Client: The target is 5-carboxymethyl-2-hydroxymuconate isomerase: MPIITVSGIHNPSLDLNGLSKQIKRAVSGVGKLKLTEEQVTVFFPPDMNGIPHSEEIVVKIEGLFESPERTSAVRKTLANCVGAVVESFAREHLRHCRLIEVLVYEFRPATGFASIELKPEKEETQSD

The starting nanobody, numbered sequentially, is: EVQLVESGGGLVQAGGSLRLSCVASGIDVRSSLLAWYRQPPGNERDWVATILKSAINYADSVKGRFTVSRDNAKNTLYLQMNSLEPEDTATYYCWDYFKKIWGQGTLVTVSS

A model of the two together, with the target as the first chain:
């Protein structure tokens, strides 16, 4: 399940939910990844020491499980299509942005991974 | 109802030029995340270029030789290919990332 972290956007009034949706759609469009939009998580962390203008955006794509179909060419396609979505957003909304970098990291789950699903419990209406 | 149709492929000598067209229906090329891909004979489809609004990016192998543009009135995406090399021989496809739709492709053959 890839996690996409978009750092460097400092204007909280921007439509980040829309950007997140477009990123997920772009990822799911890279067919060799075999990912649905629901399998992609996108975060927009704040920078507590950030400047008032977004001059540089760094996108980290992490937790992409290794597979034979996920070659370097496929990962480059992924970086470029996510990059295009972020670039389009920046050209429209982030006038001071001068650089966007997209970094794709492979992950081998055998090196350390756990997945814990929490299901909501139904509340019982009576005591013992 | 969403359709992408490529045209403009053909036989061209090395050093020559071609312009490919991708006519879209059921989508608006102004707001779609579109790409050109190519599939050389016996190989996988390779990314060539991507466009979303004013954001246009190219694969290193074609940068400076290929140019993507669009005609919004005709709802058409173009690929202008200059300084063609035999290695550019491939079937060229347009792709919509958001709708997950391929065109049927147009063959480009570059002879030496």
């Amino acid at each position: 399940m890839p996690i996409i972290t978009v750092s460097g956007i400092h204007n909280p009034s921007l439509d980040l939910n829309g950007l997140s949706k477009q990123i997920k759609r772009a990822v799911s469009g890279v067919g060799k990844l075999k990912l649905t939009e629901e399998q992609v998580t996108v975060f927009f962390p704040p920078d507590m020491n950030g400047i008032p203008h977004s001059e540089e955006i760094v996108v980290k794509i992490e937790g992409l499980f290794e597979s034979p179909e996920r070659t370097s060419a496929v990962r480059k396609t992924l970086a470029n299509c996510v990059g295009a979505v972020v670039e389009s957003f920046a050209r429209e909304h982030l006038r001071h942005c001068r650089l966007i970098e997209v970094l794709v990291y492979e992950f081998r789950p055998a090196t350390g991974f756990a997945s814990i699903e929490l299901k909501p419990e139904k509340e019982e209406t009576q005591s013992d | 109802e969403v359709q992408l149709v490529e045209s403009g492929g053909g036989l061209v000598q090395a050093g020559g030029s071609l312009r490919l067209s991708c006519v879209a229906s059921g989508i608006d090329v102004r707001s779609s995340l579109l790409a050109w891909y190519r599939q050389p004979p016996g190989n996988e489809r390779d990314w060539v270029a991507t466009i979303l609004k004013s954001a246009i990016n190219y694969a290193d192998s074609v940068k400076g030789r290929f140019t993507v543009s669009r005609d919004n009135a005709k709802n058409t995406l173009y690929l202008q290919m200059n300084s063609l090399e035999p290695e550019d021989t491939a079937t060229y496809y347009c792709w919509d990332y958001f709708k997950k739709i391929w065109g049927q492709g147009t063959l480009v053959t570059v002879s030496s």

Consultant: All structures and binding effects here are computed estimates, untested by experiment.

Client: The first step mutates the binder from L to R at position 33, in CDR1, where leucine touches target A26. Does that favour or disfavour binding?

Consultant: It strongly disfavours predicted binding. No reliable complex emerges, probably because a long, charged side chain suits this nonpolar spot poorly.

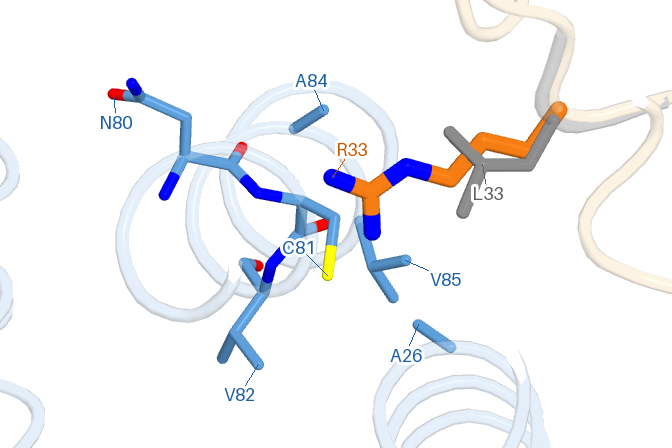
L to R at position 33, overlaid on the earlier pose near target A26, C81 and V85, with the old side chain gray, the new orange and the target blue. These views use one predicted model apiece and draw its polar contacts as dashes; the discussion ignores those that don't recur across predictions.

Client: Next is S to R at position 54, in CDR2, where serine grazes target R91. Does this exceed, retain or fall short of the running best's binding?

Consultant: It far exceeds it in the predictions and becomes the running best. Arginine lies against target R91 and hydrogen-bonds to its backbone, while binder A55 gains target A84. These contacts may help, but with like charges so close, they hardly explain the size of the gain.

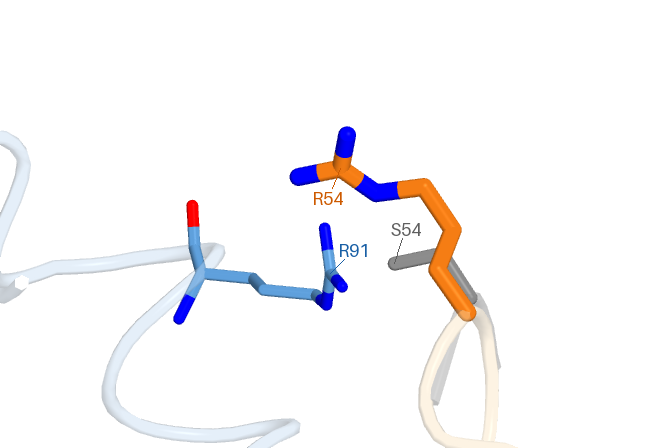
S to R at position 54, beside target R91.

Client: Take R to Y at position 30, which has no steady contact, and F to W at position 98, in CDR3, against target Q22 and R25. Is binding unaffected?

Consultant: No, predicted binding rises, and both mutations carry forward. Y30 stays uninvolved, W98 keeps the same partners, and binder L33 gains target V85. The broader ring may help, but neither mutation is isolated.

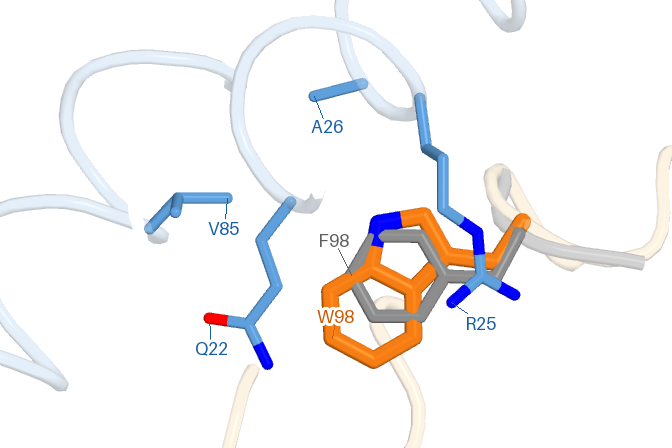
F to W at position 98, near target Q22 and R25.

Client: Now L to F at position 33 and A to V at position 55. Leucine touches target A26 and V85; alanine, A84, E87 and S88. Is the association less stable?

Consultant: Yes, it is predicted to be less stable. F33 leaves target A26 and meets C81, A84 and V85, while V55 keeps alanine's partners. Binder K100 gains a salt bridge to target E37, but binder R54 and Y97 lose contacts. Extra bulk may shift the fit.

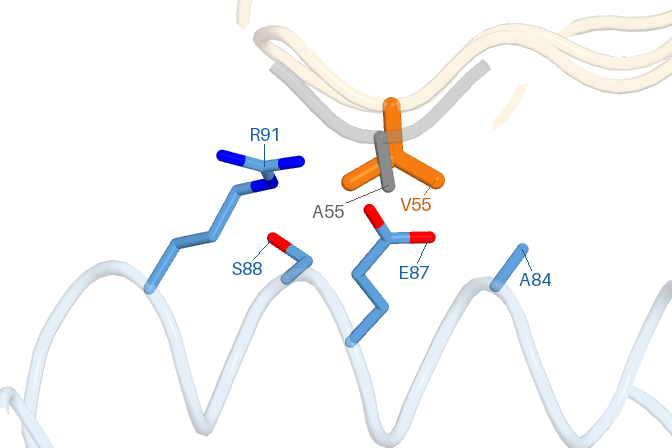
A to V at position 55, near target A84, E87 and S88.

Client: Consider R to S at position 54, bonded to target R91, and A to S at position 55, against target A84, E87 and S88. Is less affinity retained?

Consultant: Yes, the models give it less. S54 loses the backbone bond, and S55 hydrogen-bonds to target E87 but leaves S88. A polar group may suit position 55 poorly, though the pair shares the result.

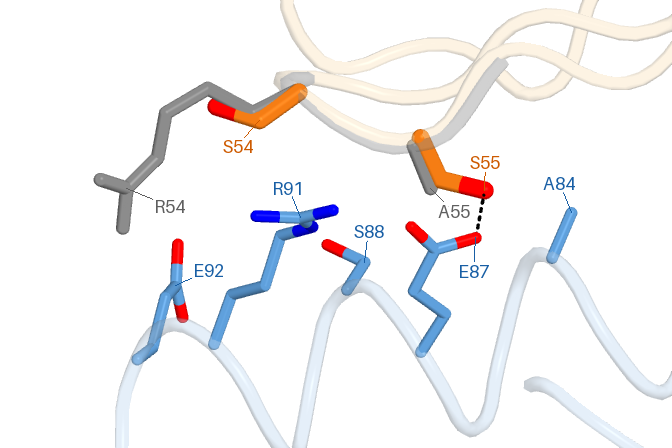
R to S at position 54 and A to S at position 55, near target E87, S88 and R91.

Client: How does L to Y at position 33 with W to D at position 98 compare? The originals touch target A26 and V85, and Q22 and R25, respectively.

Consultant: Predicted affinity falls far short, with no dependable placement. Crowding at 33 or losing the ring at 98 could be responsible.

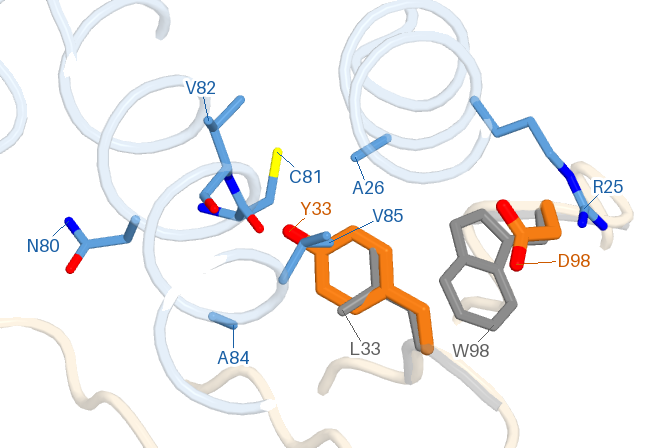
L to Y at position 33 and W to D at position 98, overlaid on the earlier pose near target R25, A26 and V85.

Client: Does A to N at position 55 with W to Y at position 98 favour binding? Alanine meets target A84, E87 and S88; tryptophan, Q22 and R25.

Consultant: It strongly disfavours modelled binding. N55 hydrogen-bonds to target E87 but leaves S88, and Y98 holds target R25 but loses Q22. These modest changes do not fully explain the drop.

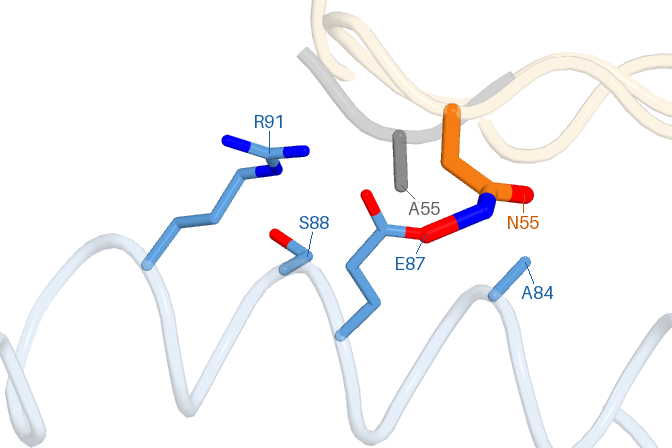
A to N at position 55, near target A84, E87 and S88.

Client: Does L to W at position 52, in CDR2 against target V85 and S88, retain the running best's binding?

Consultant: It falls far short in the predictions. The binder finds no convincing position, suggesting that tryptophan is too large here.

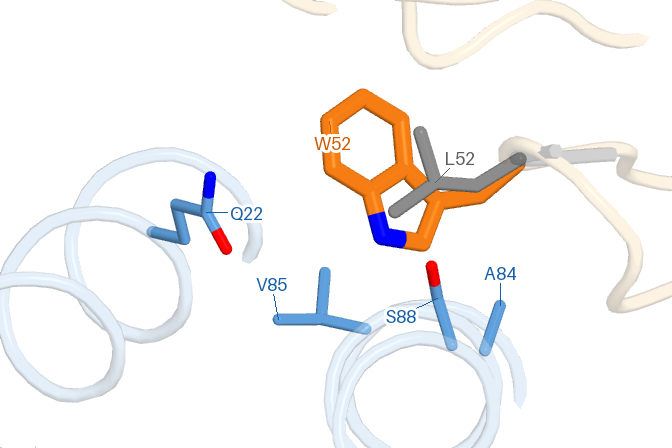
L to W at position 52, near target V85 and S88.

Client: Would L to F at position 52, against those same residues, leave binding unaffected?

Consultant: Yes, essentially, as modelled, so leucine stays. F52 adds target Q22, A84 and a backbone hydrogen bond with S88. Binder A55 loses target S88 and binder K100 its bond to target S28, perhaps cancelling the gains.

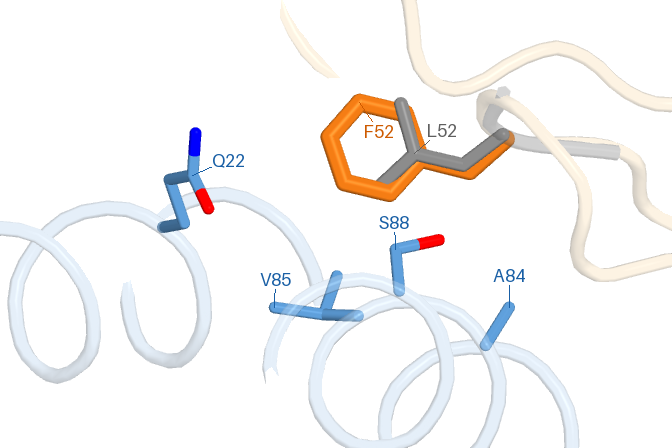
L to F at position 52, near target Q22, A84, V85 and S88.

Client: Do R to Q at position 54 and A to L at position 55 destabilise the association? Arginine holds target R91; alanine meets A84, E87 and S88.

Consultant: Yes, predicted stability drops sharply, leaving no trustworthy complex. Leucine may be too big so close to the target helix, though it is not tested alone.

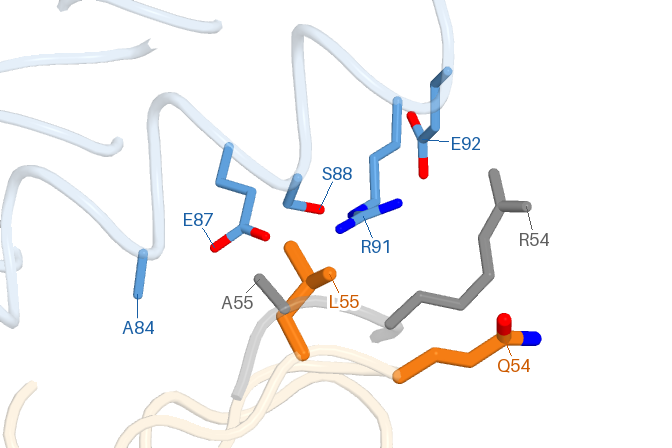
R to Q at position 54 and A to L at position 55, near target A84, S88 and R91.

Client: Take L to F at position 33, against target A26 and V85, and Y to R at position 97, in CDR3 against target G29, V30 and C81. Does it retain less affinity?

Consultant: Far less is predicted, and the docking is uncertain. F33 still allowed a complex earlier, so I suspect the charge replacing a ring on a nonpolar patch.

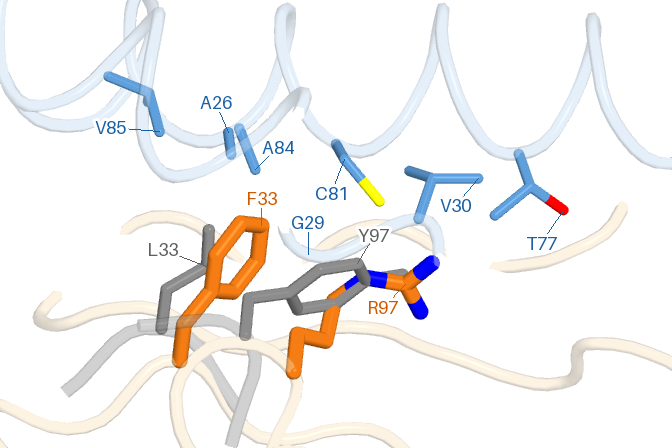
L to F at position 33 and Y to R at position 97, near target A26, G29 and C81.

Client: How does A to R at position 55 with Y to S at position 97 compare? Alanine touches target A84, E87 and S88; tyrosine, G29, V30 and C81.

Consultant: Computed affinity falls far short, without a settled pose. Arginine may crowd the helix, while serine probably leaves a gap.

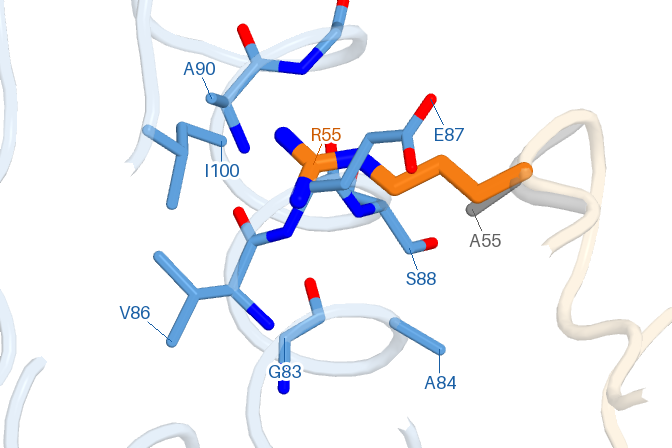
A to R at position 55, overlaid on the earlier pose near target A84, E87 and S88.

Client: Does L to D at position 52 with Y to S at position 97 favour binding? Leucine covers target V85 and S88; tyrosine, G29, V30 and C81.

Consultant: It strongly disfavours predicted binding, and no credible arrangement appears. Both mutations remove hydrophobic surface, so either could be the cause.

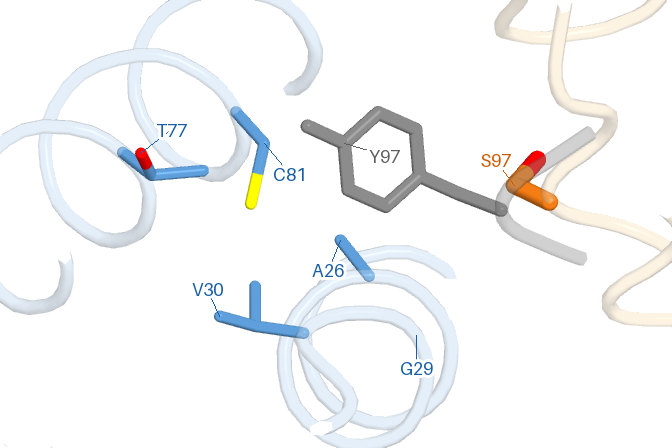
Y to S at position 97, overlaid on the earlier pose near target G29, V30 and C81.

Client: Next are N to R at position 57, now only brushing target N80, G83, A84 and E87, and K to N at position 99, without steady contact. Does this exceed the running best?

Consultant: It does in the predictions, and both mutations carry forward. R57 hydrogen-bonds to target N80 and rests against N80 and A84, while N99 stays uninvolved. Binder Y97 trades target V30 for A26. Arginine's reach is a plausible reason, though not isolated.

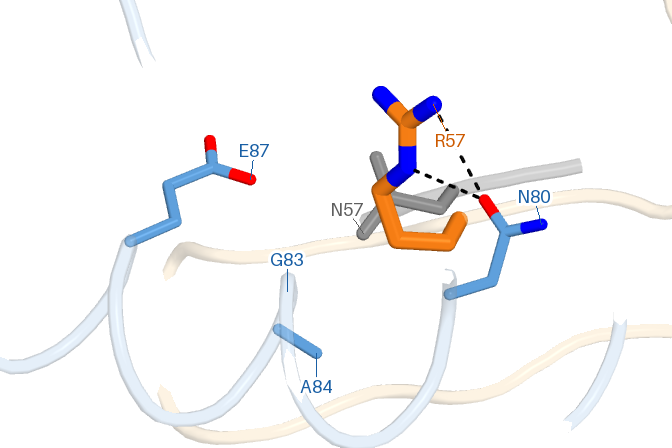
N to R at position 57, near target N80 and A84.

Client: Would A to T at position 55 with Y to L at position 58 leave binding unaffected? Alanine meets target A84, E87 and S88; tyrosine skims N80.

Consultant: No, predicted binding drops. T55 hydrogen-bonds to the backbone of target S88, L58 makes no lasting contact, and binder R54 stops resting on target R91. Branching at 55 may displace its neighbour.

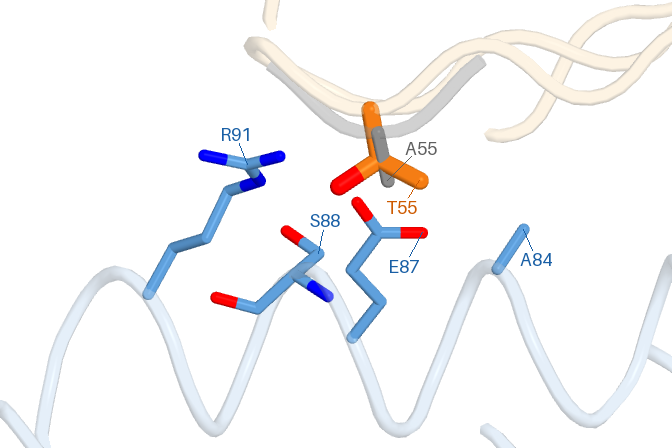
A to T at position 55, near target E87, S88 and R91.

Client: Does R to E at position 54, bonded to the backbone of target R91, make the association less stable?

Consultant: No, modelled stability is about the same, and arginine stays. E54 only grazes target E87 and R91, so the backbone bond appears dispensable here.

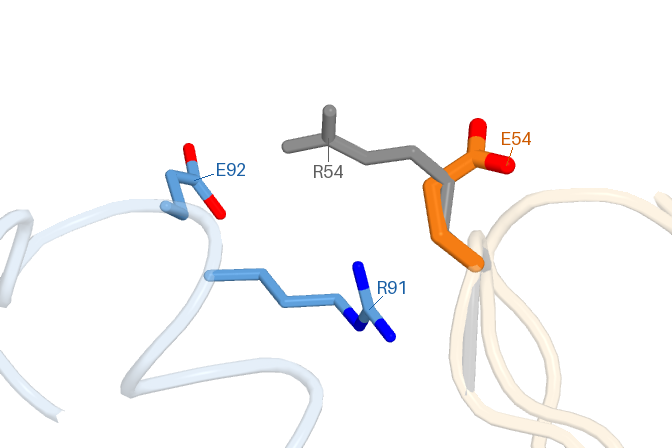
R to E at position 54, near target R91 and E92.

Client: Take R to S at position 54, holding target R91, and W to F at position 98, against target Q22 and R25. Is less affinity retained?

Consultant: No, about the same is predicted, so the running best stands. F98 keeps both partners and the backbone bond with target R25, while S54 scarcely reaches target R91. The contacts do not explain why undoing mutations from earlier gains costs so little.

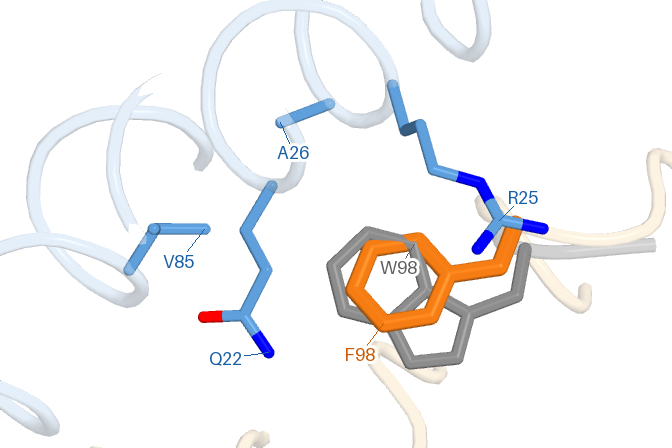
W to F at position 98, near target Q22 and R25.

Client: Which design is best overall, and what does this target want?

Consultant: Predicted to bind far better than the start, the best is: EVQLVESGGGLVQAGGSLRLSCVASGIDVYSSLLAWYRQPPGNERDWVATILKRAIRYADSVKGRFTVSRDNAKNTLYLQMNSLEPEDTATYYCWDYWNKIWGQGTLVTVSS

It carries R to Y at position 30, S to R at 54, N to R at 57, F to W at 98 and K to N at 99.

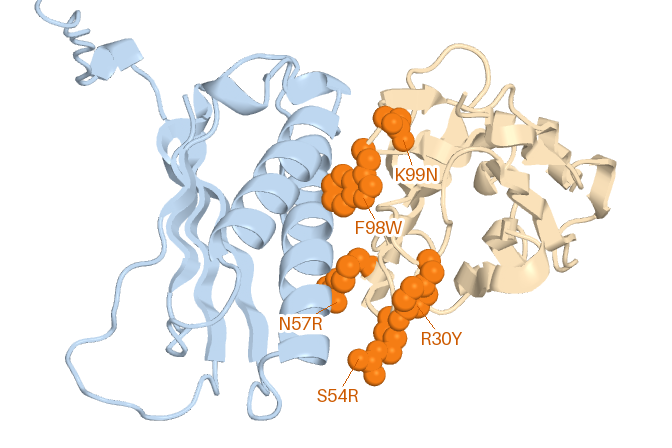
The final complex, with the target pale blue, the binder pale orange and mutated side chains as orange spheres.

Consultant: The predictions favour close, largely nonpolar coverage of the target's helices: leucine at binder position 33 against target A26 and V85, leucine or phenylalanine at 52 against V85 and S88, and little alanine at 55 against A84, E87 and S88. They favour tyrosine at 97 over target G29 and C81, and tryptophan or phenylalanine at 98 against Q22 and R25.

Binder R57 appears useful for reaching target N80, while position 54 tolerates several residues in the final design. Binder E44, K53 and D60 form salt bridges with target K32, E92 and K76, respectively, though no step varies them.

The predictions discourage charge or extra bulk at 33, tryptophan at 52, anything larger than alanine at 55, and losing the rings at 97 or 98, although much of that evidence comes from paired mutations.